Residue swaps on a 93-residue minibinder for a SagB/ThcOx family dehydrogenase

Let's start with the two sequences, each numbered from 1 along its chain.

Target, SagB/ThcOx family dehydrogenase from Gammaproteobacteria: YLSDIGYLEIQGASLFSSPDPGSVRRPYPSGGALYPIEVFLCRLSENTENWQAGTNVYHYLPLSQALEPVATCNTQSLYRSLSGGDSERLGKPHFALVYCIIFEKALFKYRYRGYRMALMETGSMYQNAVLVADQIGLKNRVWAGYTDSYVAKTMNLDQRTVAPLIVQFFGDVNDDKCLQ
Starting minibinder: SNSFFAMLEIFLQVMLSSDDDDDDDDKEFERLVKLLVLYARNNSPEDAKRLVKRFLKKMSRERKERLLRVLSSIMSPDDEVYQQVFQIIKDSL

The site was a greasy groove with polar edges. One wall was the target's helical stretch from E121 to I136, with M125, A129, V132 and A133 along it. Strand residues L41, Y60, L67, F95, L97 and Y99 made the floor, and the loop N47 to W51 closed one end. The binder laid its first helix along the groove, while its second helix touched the target's I136 and Q135. Every structure and every ranking here was computed; nothing was measured at the bench. Each round was judged against the best design so far, the baseline.

Round 1. The swaps were E9A + E28I. On the first helix, E9 hydrogen-bonded to the target's Y60 and Q65; E28, on the second, only grazed H94. The double swap ranked far worse, and the baseline stayed. The model could not settle on a placement, so there were no new contacts to read. Losing E9's charged, hydrogen-bonding group probably hurt, though E28I came along with it.

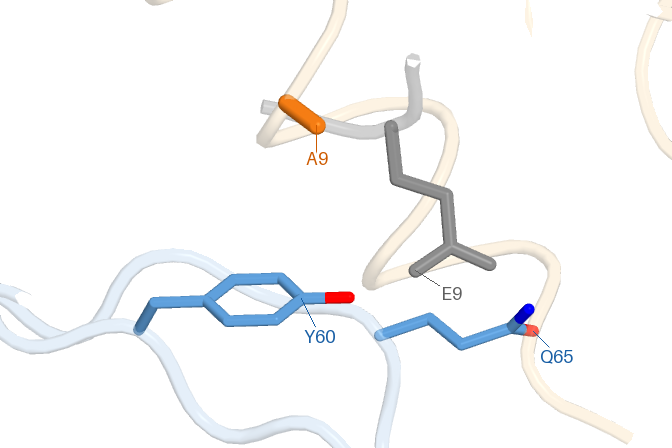
Close-up of E9A laid onto the earlier design's pose, with the old side chain gray, the new one orange and the target's Y60 and Q65 blue. The close-ups each come from a single predicted structure, whose polar contacts are dashed; the text counts only contacts that most of the models share.

Round 2. Next came A6M + I10F, both on the first helix. A6 packed against the target's L34 and Y60, and I10 against Y60. By the model, this pair was far less likely to bind, so it was dropped. M6 and F10 actually touched more: M6 reached P62 and M125, F10 reached L41, L67 and L97. But E9 lost its hydrogen bond to Y60. Two larger side chains may have crowded their neighbors.

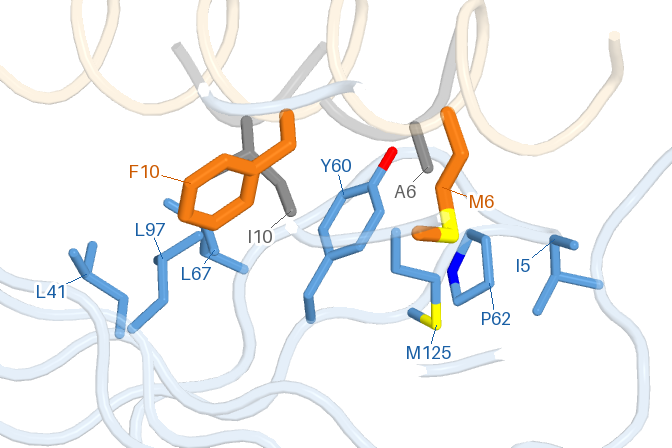
Close-up of I10F and A6M, with the target's I5, L41, Y60, P62, L67, L97 and M125.

Round 3. M7N + V14Y went into the middle of the first helix. M7 sat against the target's Y99, M125, N128 and A129; V14 sat against L41, W51 and F95. Far worse, said the ranking, and the baseline held. No trustworthy placement came back. A polar asparagine was likely a poor replacement for methionine in greasy surroundings, but the pair can't be separated.

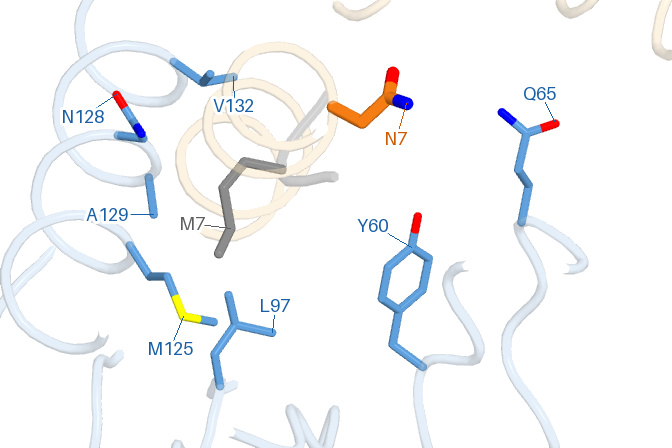
Close-up of M7N laid onto the earlier design's pose, with the target's Y60, Q65, L97, M125, N128, A129 and V132.

Round 4. On to the second helix, with L35R + L38K. L35 packed on the target's I136, and L38 on Q135. The result ranked far worse and was set aside, again without a reliable placement. Two positive charges replaced two greasy side chains, and charge is a poor partner for an isoleucine like I136.

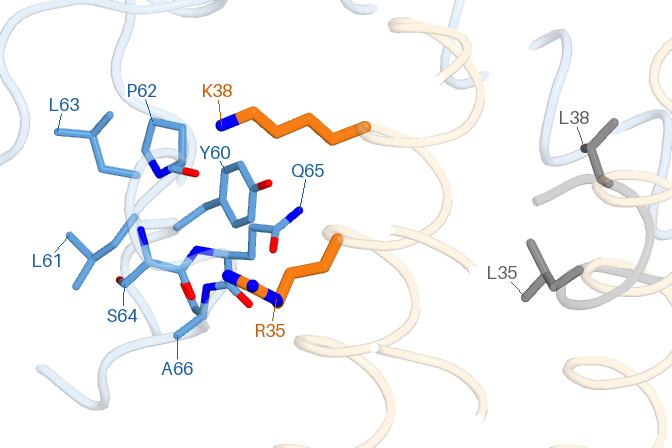
Close-up of L35R and L38K laid onto the earlier design's pose, with the target's Y60, L61, P62, L63, S64, Q65 and A66.

Round 5. A6R + E9I returned to the first helix, where A6 touched the target's L34 and Y60 and E9 hydrogen-bonded to Y60 and Q65. The model rated the pair far less likely to bind, and the baseline was kept. The placement was unreliable here too. Isoleucine cannot replace E9's hydrogen bonds, which may be part of the story; A6R may be another.

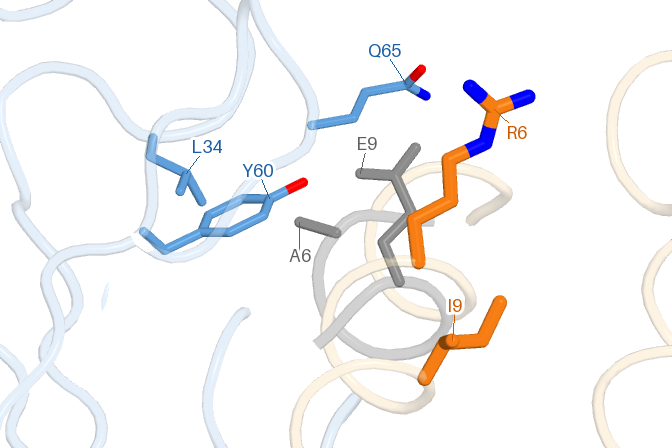
Close-up of A6R and E9I laid onto the earlier design's pose, with the target's L34, Y60 and Q65.

Round 6. The swaps were S3Y + D19V. S3, near the start of the first helix, packed on the target's M125 and hydrogen-bonded to N128. D19, in the loop after that helix, packed on N50. This one ranked better and became the new baseline. Y3 now covered S124, M125 and N128, while V19 merely brushed N50. The larger aromatic surface at position 3 is a plausible reason, though D19V was not tested alone.

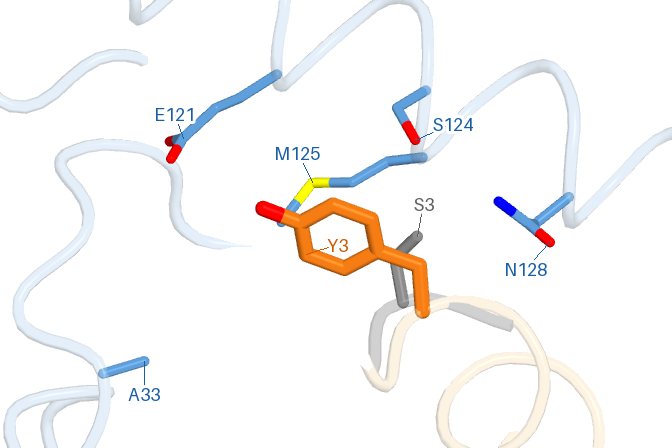
Close-up of S3Y, with the target's A33, E121, S124, M125 and N128.

Round 7. Y3W + A6I came next. Y3 had its new contacts with the target's S124, M125 and N128, and A6 packed on Y60. The swap ranked far worse, so Y3 and A6 stayed. The whole binder shifted: W3 landed on D172, I6 had no steady partner, and M7, F11 and Q13 each lost a contact. Added bulk at both positions may have forced the move.

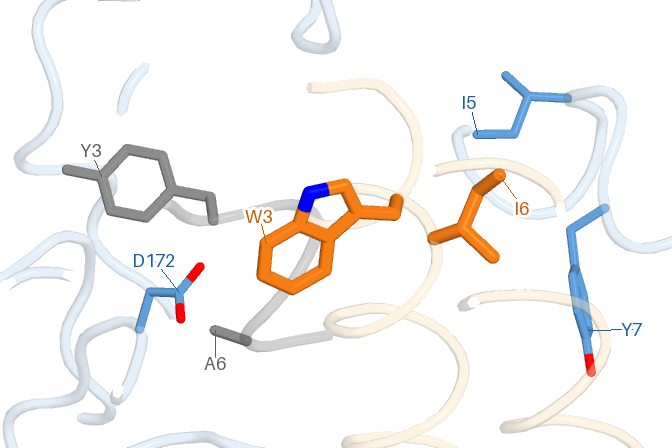
Close-up of Y3W and A6I, with the old binder laid onto the new pose and the target's I5, Y7 and D172 drawn.

Round 8. With Q13I + R31Q, two polar residues changed. Q13's side chain hydrogen-bonded to the backbone of the target's Q65 and L67 and packed on A66 and L67; R31, on the second helix, packed on L138. The ranking hardly moved, and the baseline was retained. I13 kept A66 and L67 but gave up the hydrogen bonds, and Q31 made only faint contacts. Perhaps the greasy contact kept at 13 made up for the polar loss.

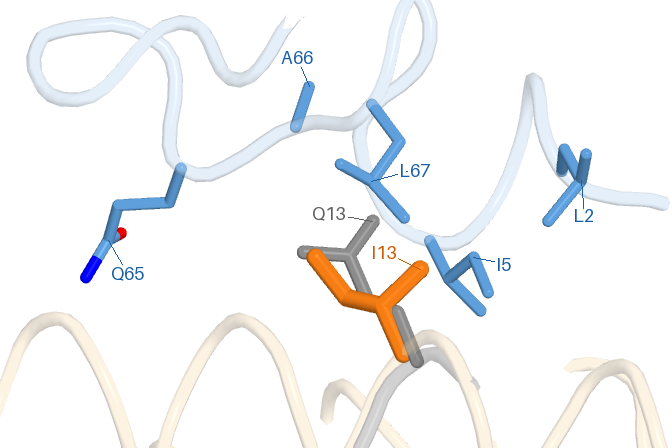
Close-up of Q13I, with the target's L2, I5, Q65, A66 and L67.

Round 9. F4Y + F11L changed two aromatics on the first helix. F4 packed on the target's V132. F11 was buried among F95, A129, V132, A133, L138 and F170. The pair ranked better and was carried forward. Y4 kept V132 and added packing and a hydrogen bond to Q135; L11 held only F95, V132 and F170. Tyrosine's polar group probably suited Q135, but L11's share is unknown.

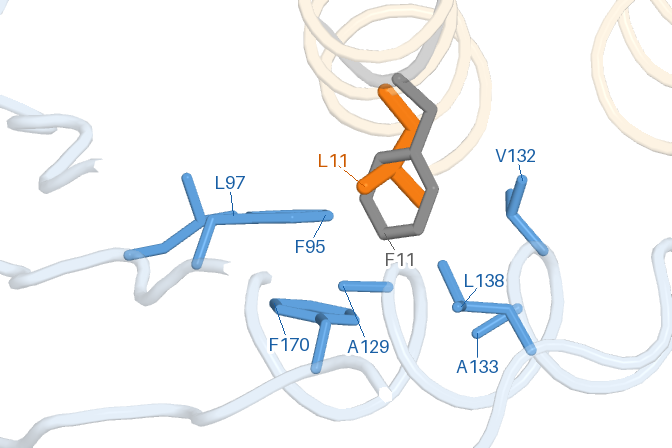
Close-up of F11L, with the target's F95, L97, A129, V132, A133, L138 and F170.

Round 10. M7A + S17F shrank one side chain and enlarged another. M7 packed on the target's Y99, M125, N128 and A129. S17, at the end of the first helix, packed on W51 and made backbone hydrogen bonds to T48 and W51. By the model, binding was about as likely as before, so nothing was adopted. A7 touched only A129 and V132, while F17 kept its backbone bonds and added N50 and Y58. Size lost at 7 may have been offset by size gained at 17.

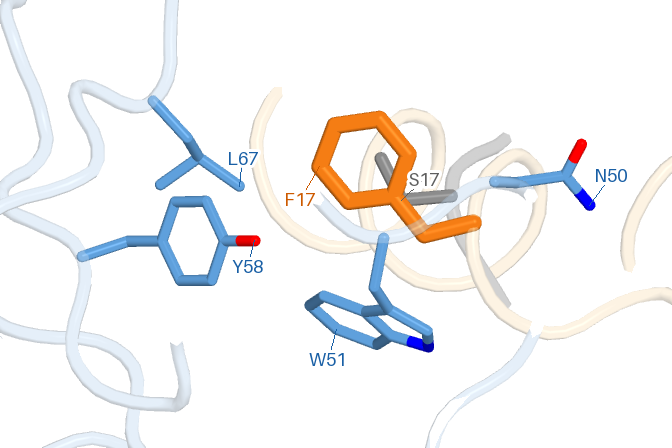
Close-up of S17F, with the target's N50, W51, Y58 and L67.

Round 11. The swaps were A6E + R31M. A6 now only grazed the target's L34; R31 packed on I136 and L138, and its side chain hydrogen-bonded to the backbone of G137. The score sheet was level, and the baseline stood. E6 grazed Y60 instead. M31 lost the hydrogen bond but kept I136 and L138, a greasy pair that methionine should suit.

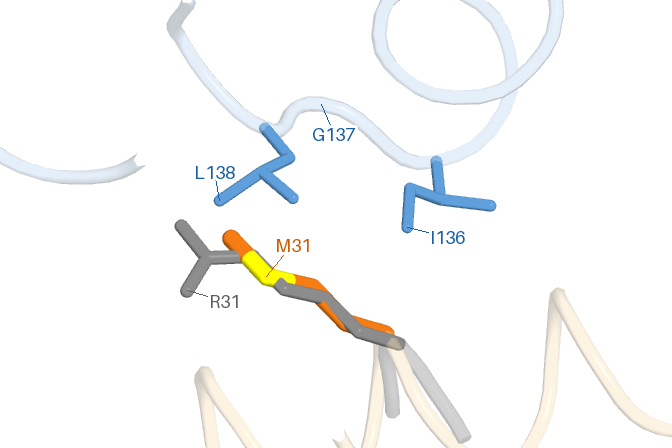
Close-up of R31M, with the target's I136, G137 and L138.

Round 12. R31M returned, now with V33A. R31's contacts were those just described, and V33 had no steady contact with the target. Again there was no real change in rank, and the pair was not kept. M31 held I136 and L138 as before, and A33 touched nothing. Y3 lost a hydrogen bond to E121, and S17 its backbone bonds to T48 and W51; the contacts don't show what balanced those losses.

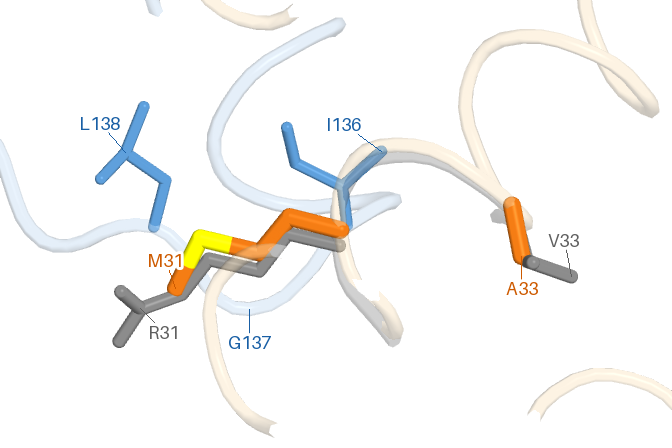
Close-up of R31M and V33A, with the target's I136, G137 and L138.

Round 13. Y4W + K34Q tested the newer tyrosine. Y4 packed on the target's V132 and Q135 and hydrogen-bonded to Q135; K34, on the second helix, packed on I136. This version ranked worse, and the baseline kept both residues. W4 packed on N128 and V132 but lost Q135 entirely, while Q34 still met I136. The missing polar partnership with Q135 is the likeliest cause.

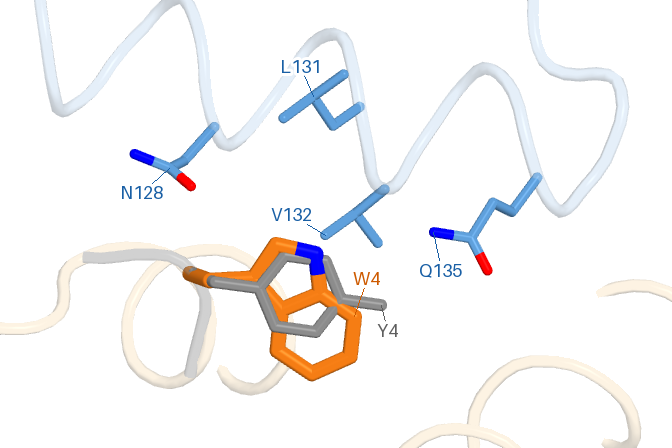
Close-up of Y4W, with the target's N128, L131, V132 and Q135.

Round 14. S1N + L38N paired a chain end with the second helix. S1 had no steady target contact, and L38 packed on Q135. The model made this far less likely to bind, so it was rejected, and no dependable placement emerged. Asparagine is smaller and more polar than leucine, which may have weakened the second helix's hold.

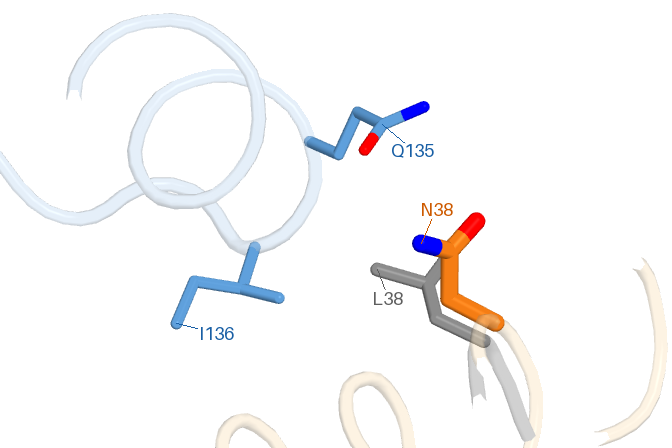
Close-up of L38N laid onto the earlier design's pose, with the target's Q135 and I136.

Round 15. D20S + M59N fell in two loops. D20 just grazed the target's T48, and M59 touched nothing steadily. The pair ranked better and became the baseline. S20 hydrogen-bonded to N47, S17's side chain to the backbone of N50, and D21's backbone to E49. R54 lost its bond to Q65, and N59 stayed clear of the target. A small polar serine probably suited the polar N47, though M59N was not separated out.

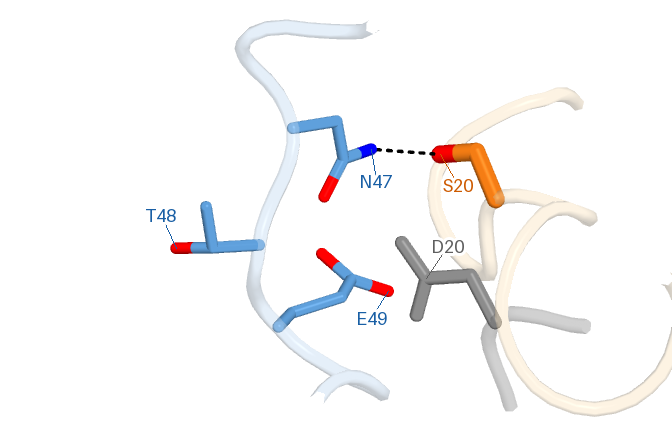
Close-up of D20S, with the target's N47, T48 and E49.

Round 16. L35W + K58I was next. L35 packed on the target's I136, and K58 had no steady contact. It ranked far worse, leaving the baseline in place. W35 still packed on I136 and I58 brushed N50, but M7 lost Y99, M15 lost F95, and S17's side chain lost its bond to the backbone of N50. Tryptophan's extra bulk may have disturbed the fit.

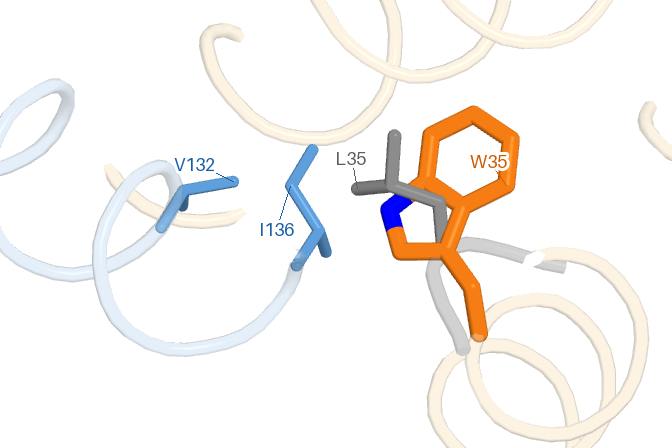
Close-up of L35W, with the target's V132 and I136.

The best design overall was therefore the one from round 15, carrying S3Y, D19V, F4Y, F11L, D20S and M59N. It ranked far better than the start, with a confidently predicted interface.

Final minibinder: SNYYFAMLEILLQVMLSSVSDDDDDDKEFERLVKLLVLYARNNSPEDAKRLVKRFLKKNSRERKERLLRVLSSIMSPDDEVYQQVFQIIKDSL

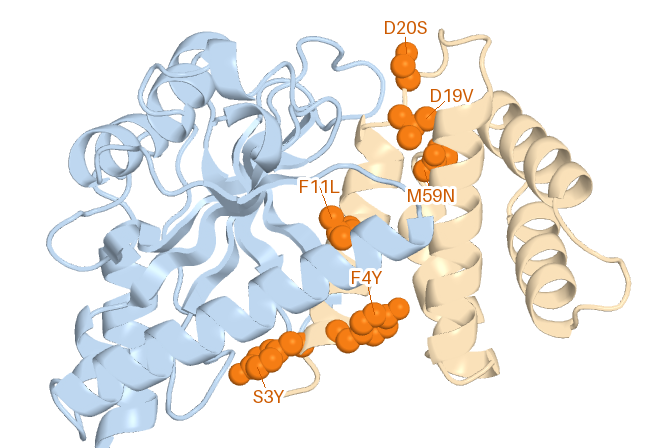
The whole final complex, target pale blue and binder pale orange, with the side chains that differ from the start shown as orange spheres.

So what did this target want, as far as the predictions go? They favored a first helix with tyrosines at 3 and 4, near the target's N128 and Q135; tryptophan fared worse at both, though always with a partner swap. In the groove they favored greasy side chains at 7, 10, 11 and 14, with leucine sufficient at 11. Glutamate at 9, facing Y60 and Q65, was in the better design both times it was replaced. At the loop end, uncharged residues at 19 and 20 came with gains, beside a target loop that carries the negative E49.

On the second helix, leucines at 35 and 38 looked worth keeping: charged, polar or oversized replacements all came with large drops, never tested singly. Position 31 was forgiving, and 13 seemed so too. The things to avoid, by these predictions, are charge against I136, lost polar partners at Y60, Q65 and Q135, and extra bulk where the helix already fits closely.